# Reading a nanobody interface with the RNAP delta factor

The target was the RNA polymerase (RNAP) delta factor from Clostridiales Family XVII Incertae Sedis, possibly a single domain of it.

Target sequence: MQVTDAAYEVLKEHGQPMEVQDLLDETLRKLGQDREARQVARIYTEINLDVRFQYRGNSMWGLKEWLPKSVAKGSTGRSGGYDDEENGDVEEDEG

Starting nanobody (VHH) sequence: QVQLVESGGGLVQAGGSLRLSCAASGNISSFKLFGWYRQTPGSQRELVATIIYGEGNFAGNTNYVDSVKGRFTISGDNAKNTVYLQMSSLKPEDTAVYYCNLGQVDRTTGKLELYWGQGTQVTVSS

Predicted starting complex, target first:
């Protein structure tokens, strides 16, 4: 089991953002590993680099899938073809 | 008990370069993870790059998010507890407040201690 897959499962099972120390503890438990400094550093680094995870402030981490995808730009206007500086990938789903 | 001092932000033209620095002081352990994060208004803070200081398999390991690979380089000076982010080929979408993060791990308990800088503004004009 990859460490980030274990962390993903921990968050899915918890159902809401977790404080990073608790997330690390439960991830280590799911992997059957002791809380060793080297492993903690690895898990934290890999969580930071995996697109499924989102830092929520105040040492809290959650899943990016829990955020509204278009909160910041869901209603932004867009211009026709050549005059677009909007975020095209998201807007292709509007069709 | 740990302080992070960031520097090197500013205004730069698209295609240009900047070098950010982050110096840590206080009770710094031999095992440390430095990271650079960035945030724009209305968005979540995102990781940019990390570097691990330590012994054995940890020493010198670096990681980047895909959007900056090939353009940004994280490096460090372990003797000075300082990390750098060399940013090249800058784009307007790199405009953000850049934050330094230090995570250090207690070797006995495995507890992660996290520290953040105040942030430095990077603005890339078109």
């Amino acid at each position: 089991m990859q460490v980030t897959d274990a962390a993903y499962e921990v968050l899915k099972e918890h159902g809401q953002p977790m404080e990073v120390q608790d997330l690390l503890d439960e991830t280590l438990r799911k992997l059957g590993q002791d809380r060793e400094a080297r492993q903690v550093a690895r898990i934290y680094t890999e969580i930071n680099l995996d697109v499924r995870f989102q830092y929520r402030g105040n040492s809290m981490w959650g899943l990016k899938e829990w955020l509204p995808k278009s909160v910041a730009k869901g209603s932004t206007g867009r211009s026709g073809g050549y005059d677009d500086e909007e975020n095209g990938d998201v807007e292709e789903d509007e069709g | 008990q740990v302080q992070l001092v960031e520097s090197g932000g500013g205004l730069v033209q698209a295609g240009g370069s900047l070098r950010l620095s982050c110096a840590a002081s206080g009770n710094i352990s031999s095992f440390k993870l430095f990271g650079w994060y960035r945030q724009t208004p209305g968005s979540q803070r995102e990781l940019v790059a990390t570097i691990i200081y330590g012994e054995g398999n940890f020493a010198g390991n670096t990681n980047y998010v895909d959007s900056v690979k090939g353009r940004f380089t994280i490096s460090g000076d372990n003797a000075k507890n300082t990390v750098y982010l060399q940013m090249s080929s800058l784009k307007p979408e790199d405009t953000a407040v850049y934050y330094c993060n230090l995570g250090q791990v207690d070797r006995t308990t495995g507890k992660l201690e996290l520290y953040w800088g105040q942030g430095t503004q990077v603005t890339v004009s078109s």

The site was largely helical. In the starting design, the binder's CDR1 lay on target Ala41 and Thr45, while CDR3 reached target Val20, Gln21, Leu24, Arg35, Ala37, Val40 and Tyr44. The binder's framework met target Asn48, Leu49, Gln54, Tyr55 and Leu67.

Nothing was measured: every structure and outcome here is a computed prediction. Numbering runs sequentially along each chain, not by an antibody scheme. Each variant was made from, and compared with, the best design so far, called the incumbent. Changed residues are always the binder's, and the partners they contact are the target's.

## Variant 1

After glutamine was put in place of Phe31, and asparagine in place of both Ile52 and Gly110, the binder showed predicted parity in affinity with the incumbent. Asn110 kept the backbone hydrogen bond to target Arg35, added another, and packed against Arg35 and Glu36. Gln31 gave up the contact with Ala41, and position 52 still only grazed Thr45. Gain and loss may have cancelled, and the starting design stayed.

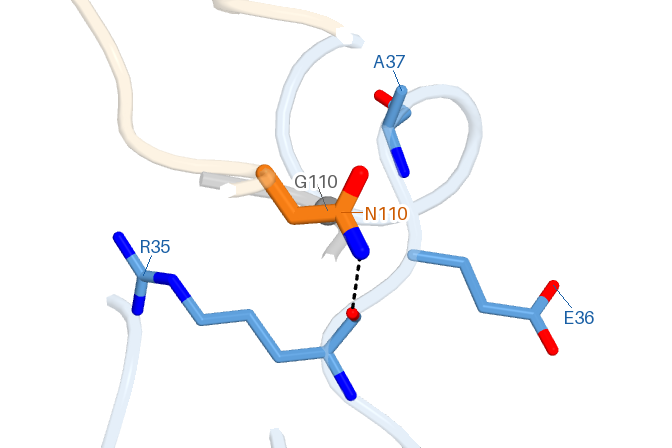
Asparagine in place of Gly110 near Arg35, Glu36 and Ala37, with old side chains gray, new ones orange and target residues blue. Throughout, dashed lines are the polar contacts of just the one model drawn; the description keeps to bonds found in a majority of the models.

## Variant 2

The variant with proline in place of Leu112 and tyrosine in place of Leu114 performed worse in prediction than the incumbent. Both leucines had rested on target Tyr44, and Leu112 also met Val20 and Leu24 and made a backbone hydrogen bond to Gln21. No reliable pose emerged, so any explanation is tentative, but proline restricts the backbone and lacks an amide hydrogen to donate.

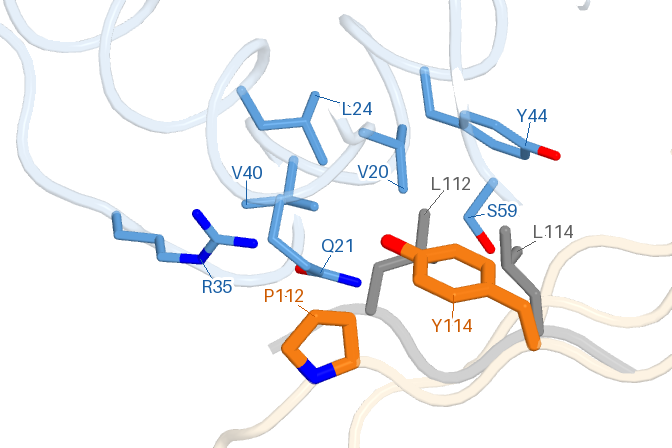
Proline at 112 and tyrosine at 114, laid onto the earlier pose, near target Val20, Gln21, Leu24 and Tyr44.

## Variant 3

With threonine in place of Leu33 and serine in place of Leu114, the modelled interface was likely worse than the incumbent's. Leu33 had packed against target Ala41 and Thr45, and Leu114 against Tyr44. The variant could not be placed with confidence; trading two nonpolar contacts at once for small hydroxyl groups may have been the cost.

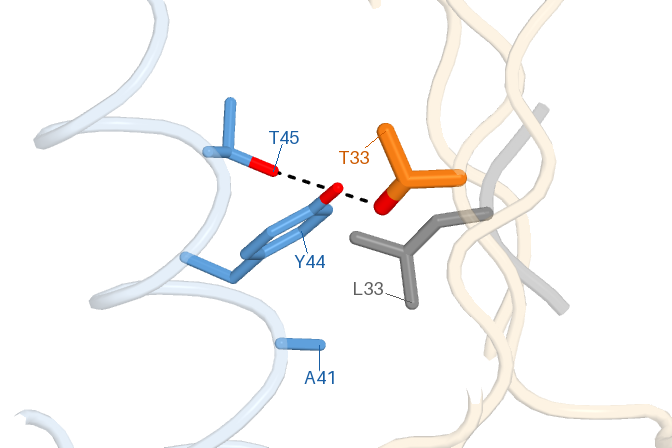
Threonine in place of Leu33, with target Ala41, Tyr44 and Thr45.

## Variant 4

In the variant with isoleucine in place of Val105 and valine in place of Gly110, both in CDR3, the binder's predicted hold was stronger. Ile105 kept target Ala37 and Val40 and also reached Ala41. Val110 traded glycine's backbone hydrogen bond for packing along Arg35, Glu36 and Ala37. As the pose shifted, binder Thr109 took over the bond to Arg35 and binder Lys111 met Gln21. The added nonpolar surface plausibly fitted this patch more closely, and both changes entered the incumbent.

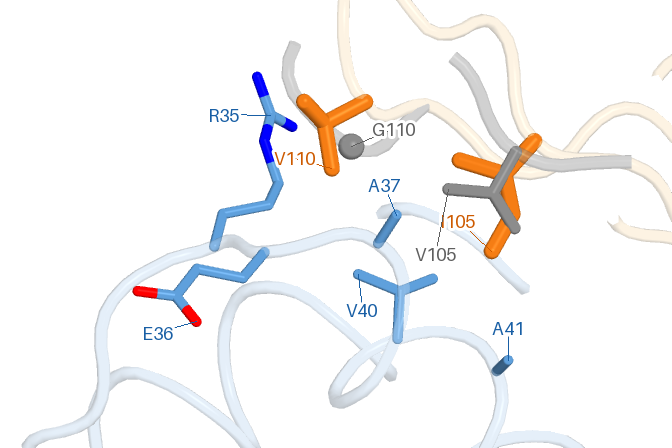
Isoleucine at 105 and valine at 110, with target Arg35, Glu36, Ala37, Val40 and Ala41.

## Variant 5

Per the model, aspartate in place of Glu55, threonine in place of Asn57 and tyrosine in place of Val110 moved binding downward. The two new CDR2 residues only brushed target Arg38, and Tyr110 had the same partners as valine. The pose shifted, however, and binder Gln44, Ile52 and Trp116 lost their packing on target Leu67, Thr45 and Tyr55, respectively. Accommodating the ring may have disturbed these distant contacts.

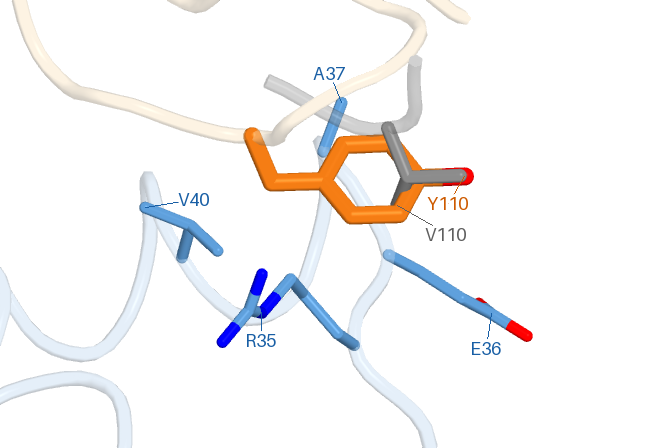
Tyrosine in place of Val110, with target Arg35, Glu36, Ala37 and Val40.

## Variant 6

With glutamate in place of Arg107 and aspartate in place of Leu114, the predicted association seemed to deteriorate. Position 107 had no steady partner either way. Leu114 had packed against target Val20, Tyr44 and Ser59, whereas aspartate only skimmed Tyr44, Tyr55 and Ser59. In this setting it apparently surrendered packing without finding a polar partner, although binder Val110 gained a backbone hydrogen bond to Arg35.

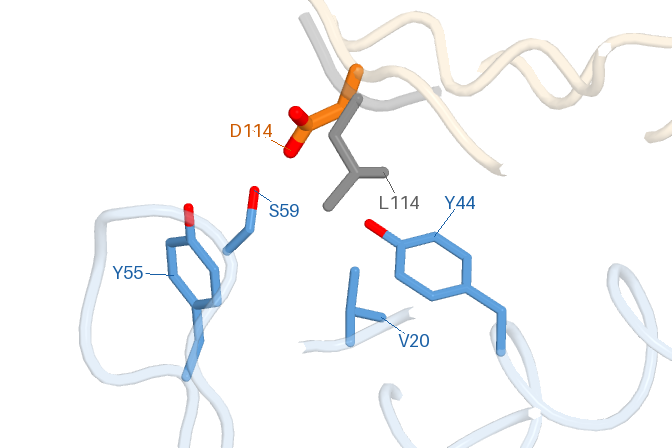
Aspartate in place of Leu114, with target Val20, Tyr44, Tyr55 and Ser59.

## Variant 7

After tryptophan was put in place of Phe31, histidine in place of Leu33 and threonine in place of Lys111, predicted affinity was level with the incumbent's. Trp31 kept target Ala37 and Arg38 but lost Ala41, and His33 covered Tyr44 and Thr45 as leucine had. Thr111 exchanged packing on Gln21 for a hydrogen bond to Arg35. In a shifted pose, the larger CDR1 side chains found no new partners, and the incumbent stayed.

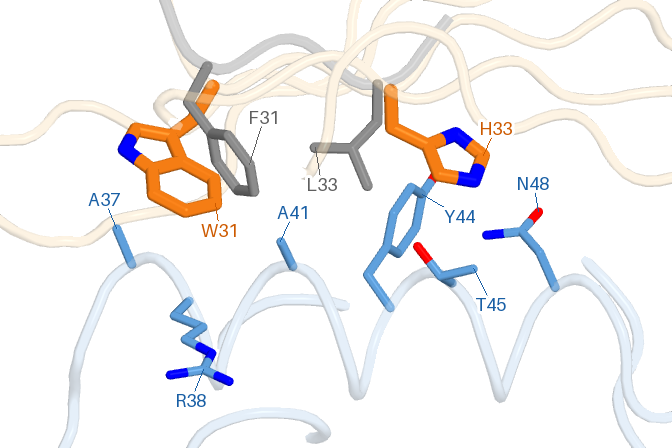
Tryptophan at 31 and histidine at 33, with target Ala37, Arg38, Ala41, Tyr44 and Thr45.

## Variant 8

The variant with aspartate in place of Gly54, leucine in place of Gly103 and valine in place of Leu112 was predicted to perform better. Neither glycine had made steady contact. Now Asp54 in CDR2 formed a salt bridge with target Arg38, and Leu103 in CDR3 packed against Tyr44. Val112 withdrew from Val20 and Tyr44 but kept Leu24 and the backbone bond to Gln21. The smaller valine may have made room for leucine, though the pose also shifted and no change can be credited alone. All three were carried forward.

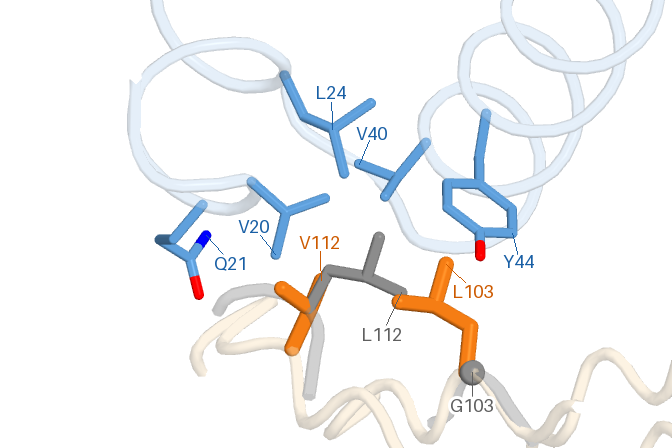
Leucine at 103 and valine at 112 near target Val20, Gln21, Leu24 and Tyr44, with the old binder laid onto the new pose.

## Variant 9

With lysine in place of Leu103, glutamate in place of Thr109 and threonine in place of Val112, the computed interface was likely far worse. The binder adopted a different pose. Lys103 left target Tyr44 for Asn48, Glu109 lost the backbone bond to Arg35, and Thr112 abandoned Gln21 and Leu24 to hydrogen-bond with Tyr44 and Asn48. These new polar contacts apparently could not replace CDR3's nonpolar seating.

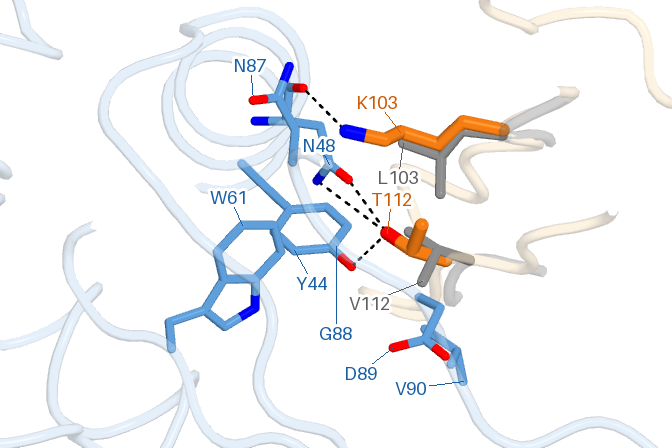
Lysine at 103 and threonine at 112 near target Tyr44, Asn48 and Trp61, with the old binder laid onto the new pose.

## Variant 10

In the variant with valine in place of both Phe31 and Leu33, the modelled hold on the target was stronger. Val31 kept only target Ala37, dropping Arg38 and Ala41, while Val33 retained Ala41 and Tyr44. The pose shifted and binder Asn63 left Thr45. These contacts do not explain the gain, though a slimmer CDR1 might sit more easily against the helix. Both valines joined the incumbent.

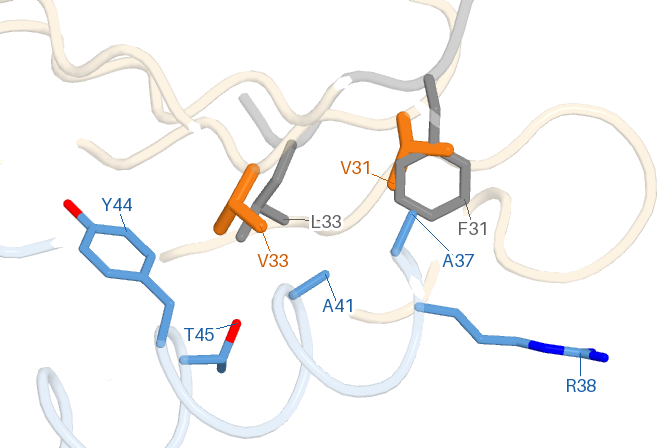
Valines at 31 and 33, with target Ala37, Arg38, Ala41 and Tyr44.

## Variant 11

Per the model, glycine in place of Glu113 and aspartate in place of Leu114 moved binding upward. Position 113 had no steady contact before or after. Asp114 gave up leucine's packing on target Tyr44 and Tyr55, but lay against Val20 and Ser59 and hydrogen-bonded to Ser59. In the shifted pose, binder Arg45 gained a backbone bond to target Gln54, and binder Glu55 a salt bridge with Arg38.

The same aspartate had been part of the loss in variant 6. Here Leu103 already covered Tyr44, and the neighboring glycine removed a like charge and added flexibility; either might explain the difference. Both changes were kept.

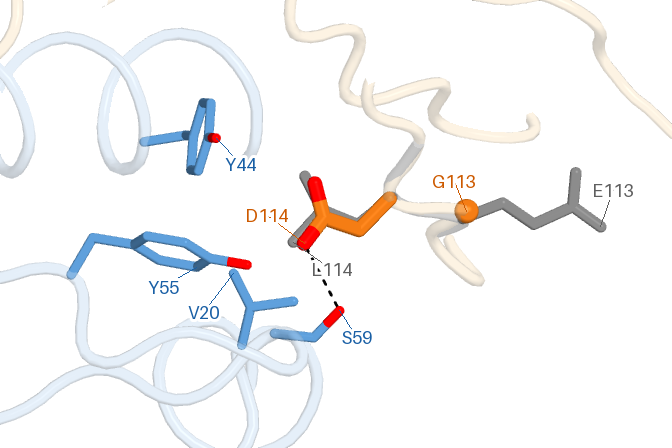
Glycine at 113 and aspartate at 114 near target Val20, Tyr44, Tyr55 and Ser59, with the old binder laid onto the new pose.

## Variant 12

With valine in place of Ile52 and tyrosine in place of Leu103, the predicted association seemed to deteriorate sharply. Position 52 remained marginal. Tyr103 kept target Tyr44 and hydrogen-bonded to Thr45, but lost Val20. The pose shifted, pulling binder Val33 off Tyr44 and binder Gln44 and Arg45 off target Gln54. The ring was probably too large for the space leucine had filled.

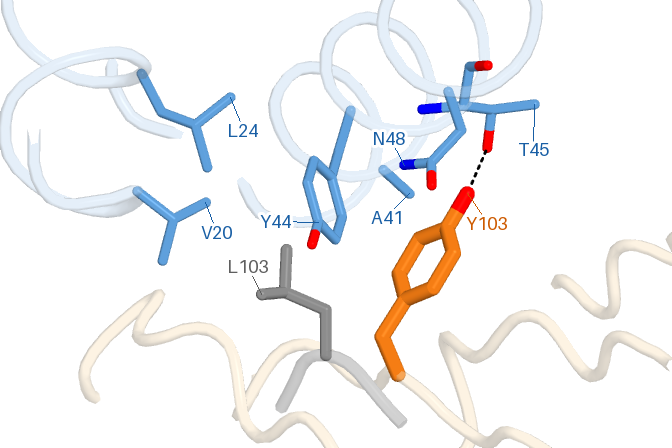
Tyrosine in place of Leu103, with target Val20, Tyr44 and Thr45.

## Variant 13

After serine was put in place of Asp106 and valine in place of Thr108, expected affinity matched the incumbent's. Position 106 still only grazed target Ala37, and 108 had no steady partner, consistent with little effect. Binder Ile52 gained packing on Ala41 while binder Glu55 lost its salt bridge. Neither change was kept.

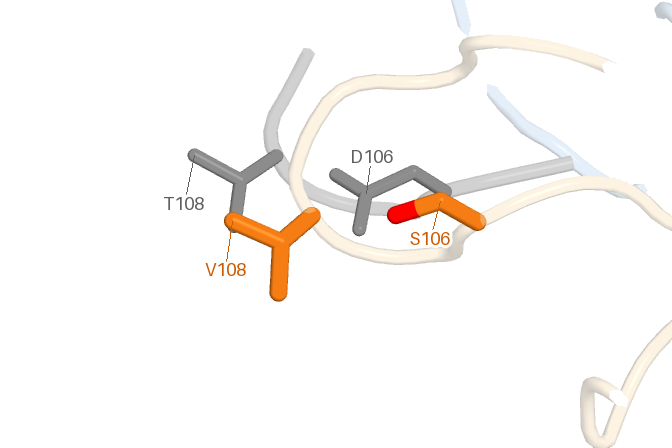
Serine at 106 and valine at 108, with no target residue close enough to be drawn.

## Variant 14

The variant with proline in place of Val33 and phenylalanine in place of Val110 performed far worse in prediction. Pro33 kept valine's partners, target Ala41 and Tyr44. Phe110 kept Arg35 and Glu36 and gained a backbone bond to Gln21, but lost Val40. Binder Arg45 and Thr109 lost their backbone bonds, and binder Leu103 left Val20. Either the ring's bulk or proline's backbone constraint could have been responsible.

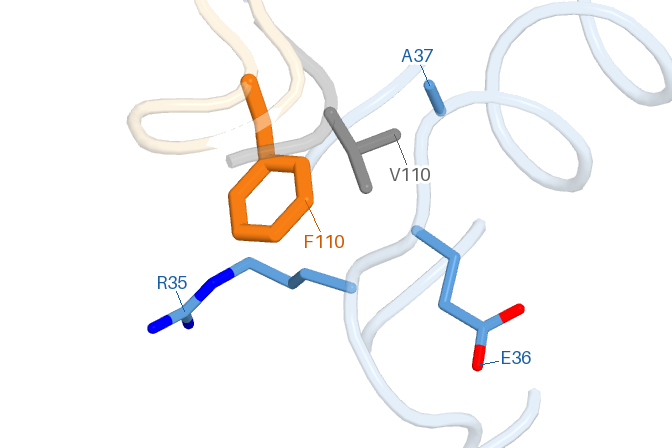
Phenylalanine in place of Val110 near target Arg35, Glu36 and Ala37, with the old binder laid onto the new pose.

## Variant 15

With proline in place of Val33, leucine in place of Asp54 and threonine in place of Asp114, the modelled interface was likely far worse. The old residues had supplied packing on target Ala41 and Tyr44, a salt bridge with Arg38 and a hydrogen bond to Ser59. No trustworthy pose showed what replaced them. Proline at 33 had now accompanied two large losses, making it a suspect.

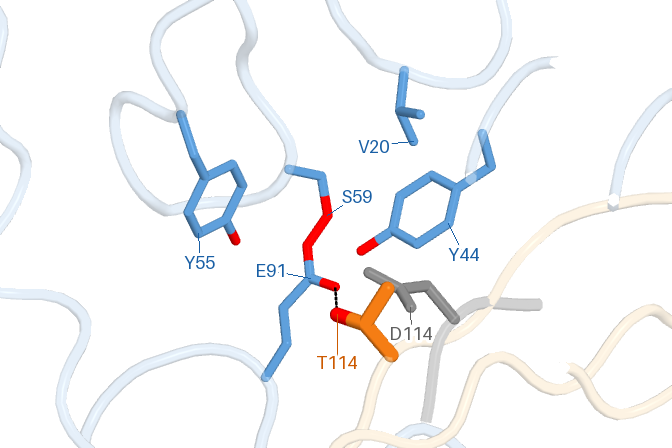
Threonine in place of Asp114, with target Val20, Tyr44, Tyr55 and Ser59.

## Variant 16

In the variant with leucine in place of Asp54 and isoleucine in place of Val110, the predicted hold was essentially unchanged. Leu54 packed against target Arg38 without a salt bridge. Ile110 exchanged Val40 for Ala37 and added a backbone bond to Gln21, while binder Ile52 gained packing on Thr45. The salt bridge thus looked dispensable, or was compensated for. The incumbent stayed.

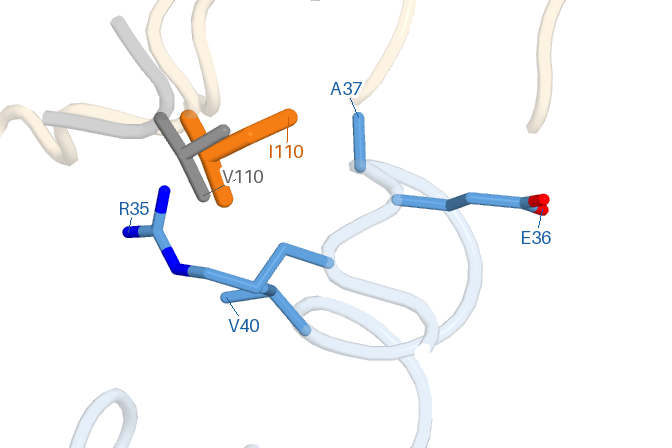
Isoleucine in place of Val110, with target Arg35, Glu36, Ala37 and Val40.

## Variant 17

Per the model, phenylalanine in place of Ile52 and glycine in place of Asp114 moved binding steeply downward. Phe52 packed against target Arg38 and Ala41, where isoleucine had made only slight contact, but Gly114 lost Val20 and Ser59. The pose shifted, costing binder Arg45 its backbone bond, Glu55 its salt bridge and Leu103 its contact with Val20. The missing anchor, the intruding ring or both may have unseated the binder.

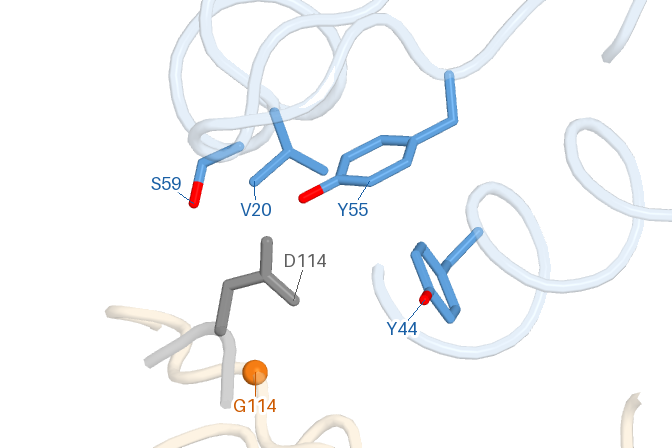
Glycine in place of Asp114, with target Val20, Tyr44, Tyr55 and Ser59.

## What the target asks of a binder

The overall best was variant 11, which also carried the changes from variants 4, 8 and 10. It was predicted to bind far better than the starting design, with a confidently modelled interface.

Final sequence: QVQLVESGGGLVQAGGSLRLSCAASGNISSVKVFGWYRQTPGSQRELVATIIYDEGNFAGNTNYVDSVKGRFTISGDNAKNTVYLQMSSLKPEDTAVYYCNLLQIDRTTVKVGDYWGQGTQVTVSS

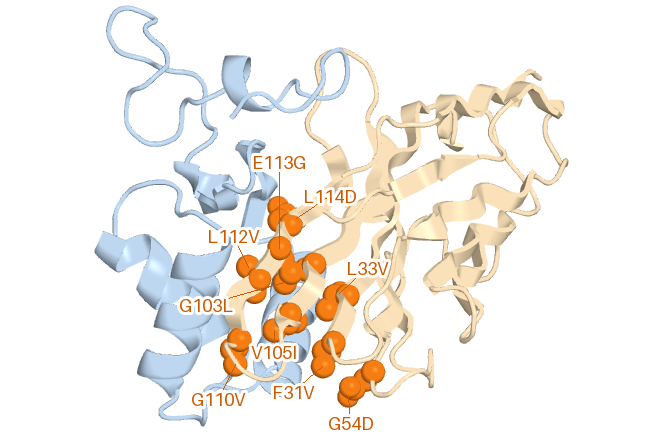
The final complex, with the target pale blue, the binder pale orange and side chains that differ from the start as orange spheres.

The predictions favored modest aliphatic side chains over the target's helices: binder Val31 on Ala37, Val33 on Ala41 and Tyr44, Leu103 between Val20 and Tyr44, and Ile105 across Ala37, Val40 and Ala41. Valine or isoleucine suited position 110 beside target Arg35 and Glu36. Valine or leucine suited 112, whose backbone bonded to target Gln21.

Polar contacts surrounded this core. Binder Asn101 bonded to target Tyr44, and Thr109 to Arg35. Binder Asp114, introduced with Gly113, bonded to Ser59. Binder Asp54 and Glu55 paired with Arg38, although neither salt bridge appeared essential. The unchanged framework carried the rest, with binder Tyr37, Leu47 and Asn63 on target Asn48 and Leu49, binder Gln44 and Arg45 on target Gln54, and binder Trp116 on target Tyr55.

The predictions disfavored variants with aromatic rings at binder positions 52, 103 or 110, proline at 33 or 112, polar replacements at 103 and 112, or glycine, serine, threonine or tyrosine at 114. Because changes always came in groups, these are warnings about combinations, and each residue's share remains an inference.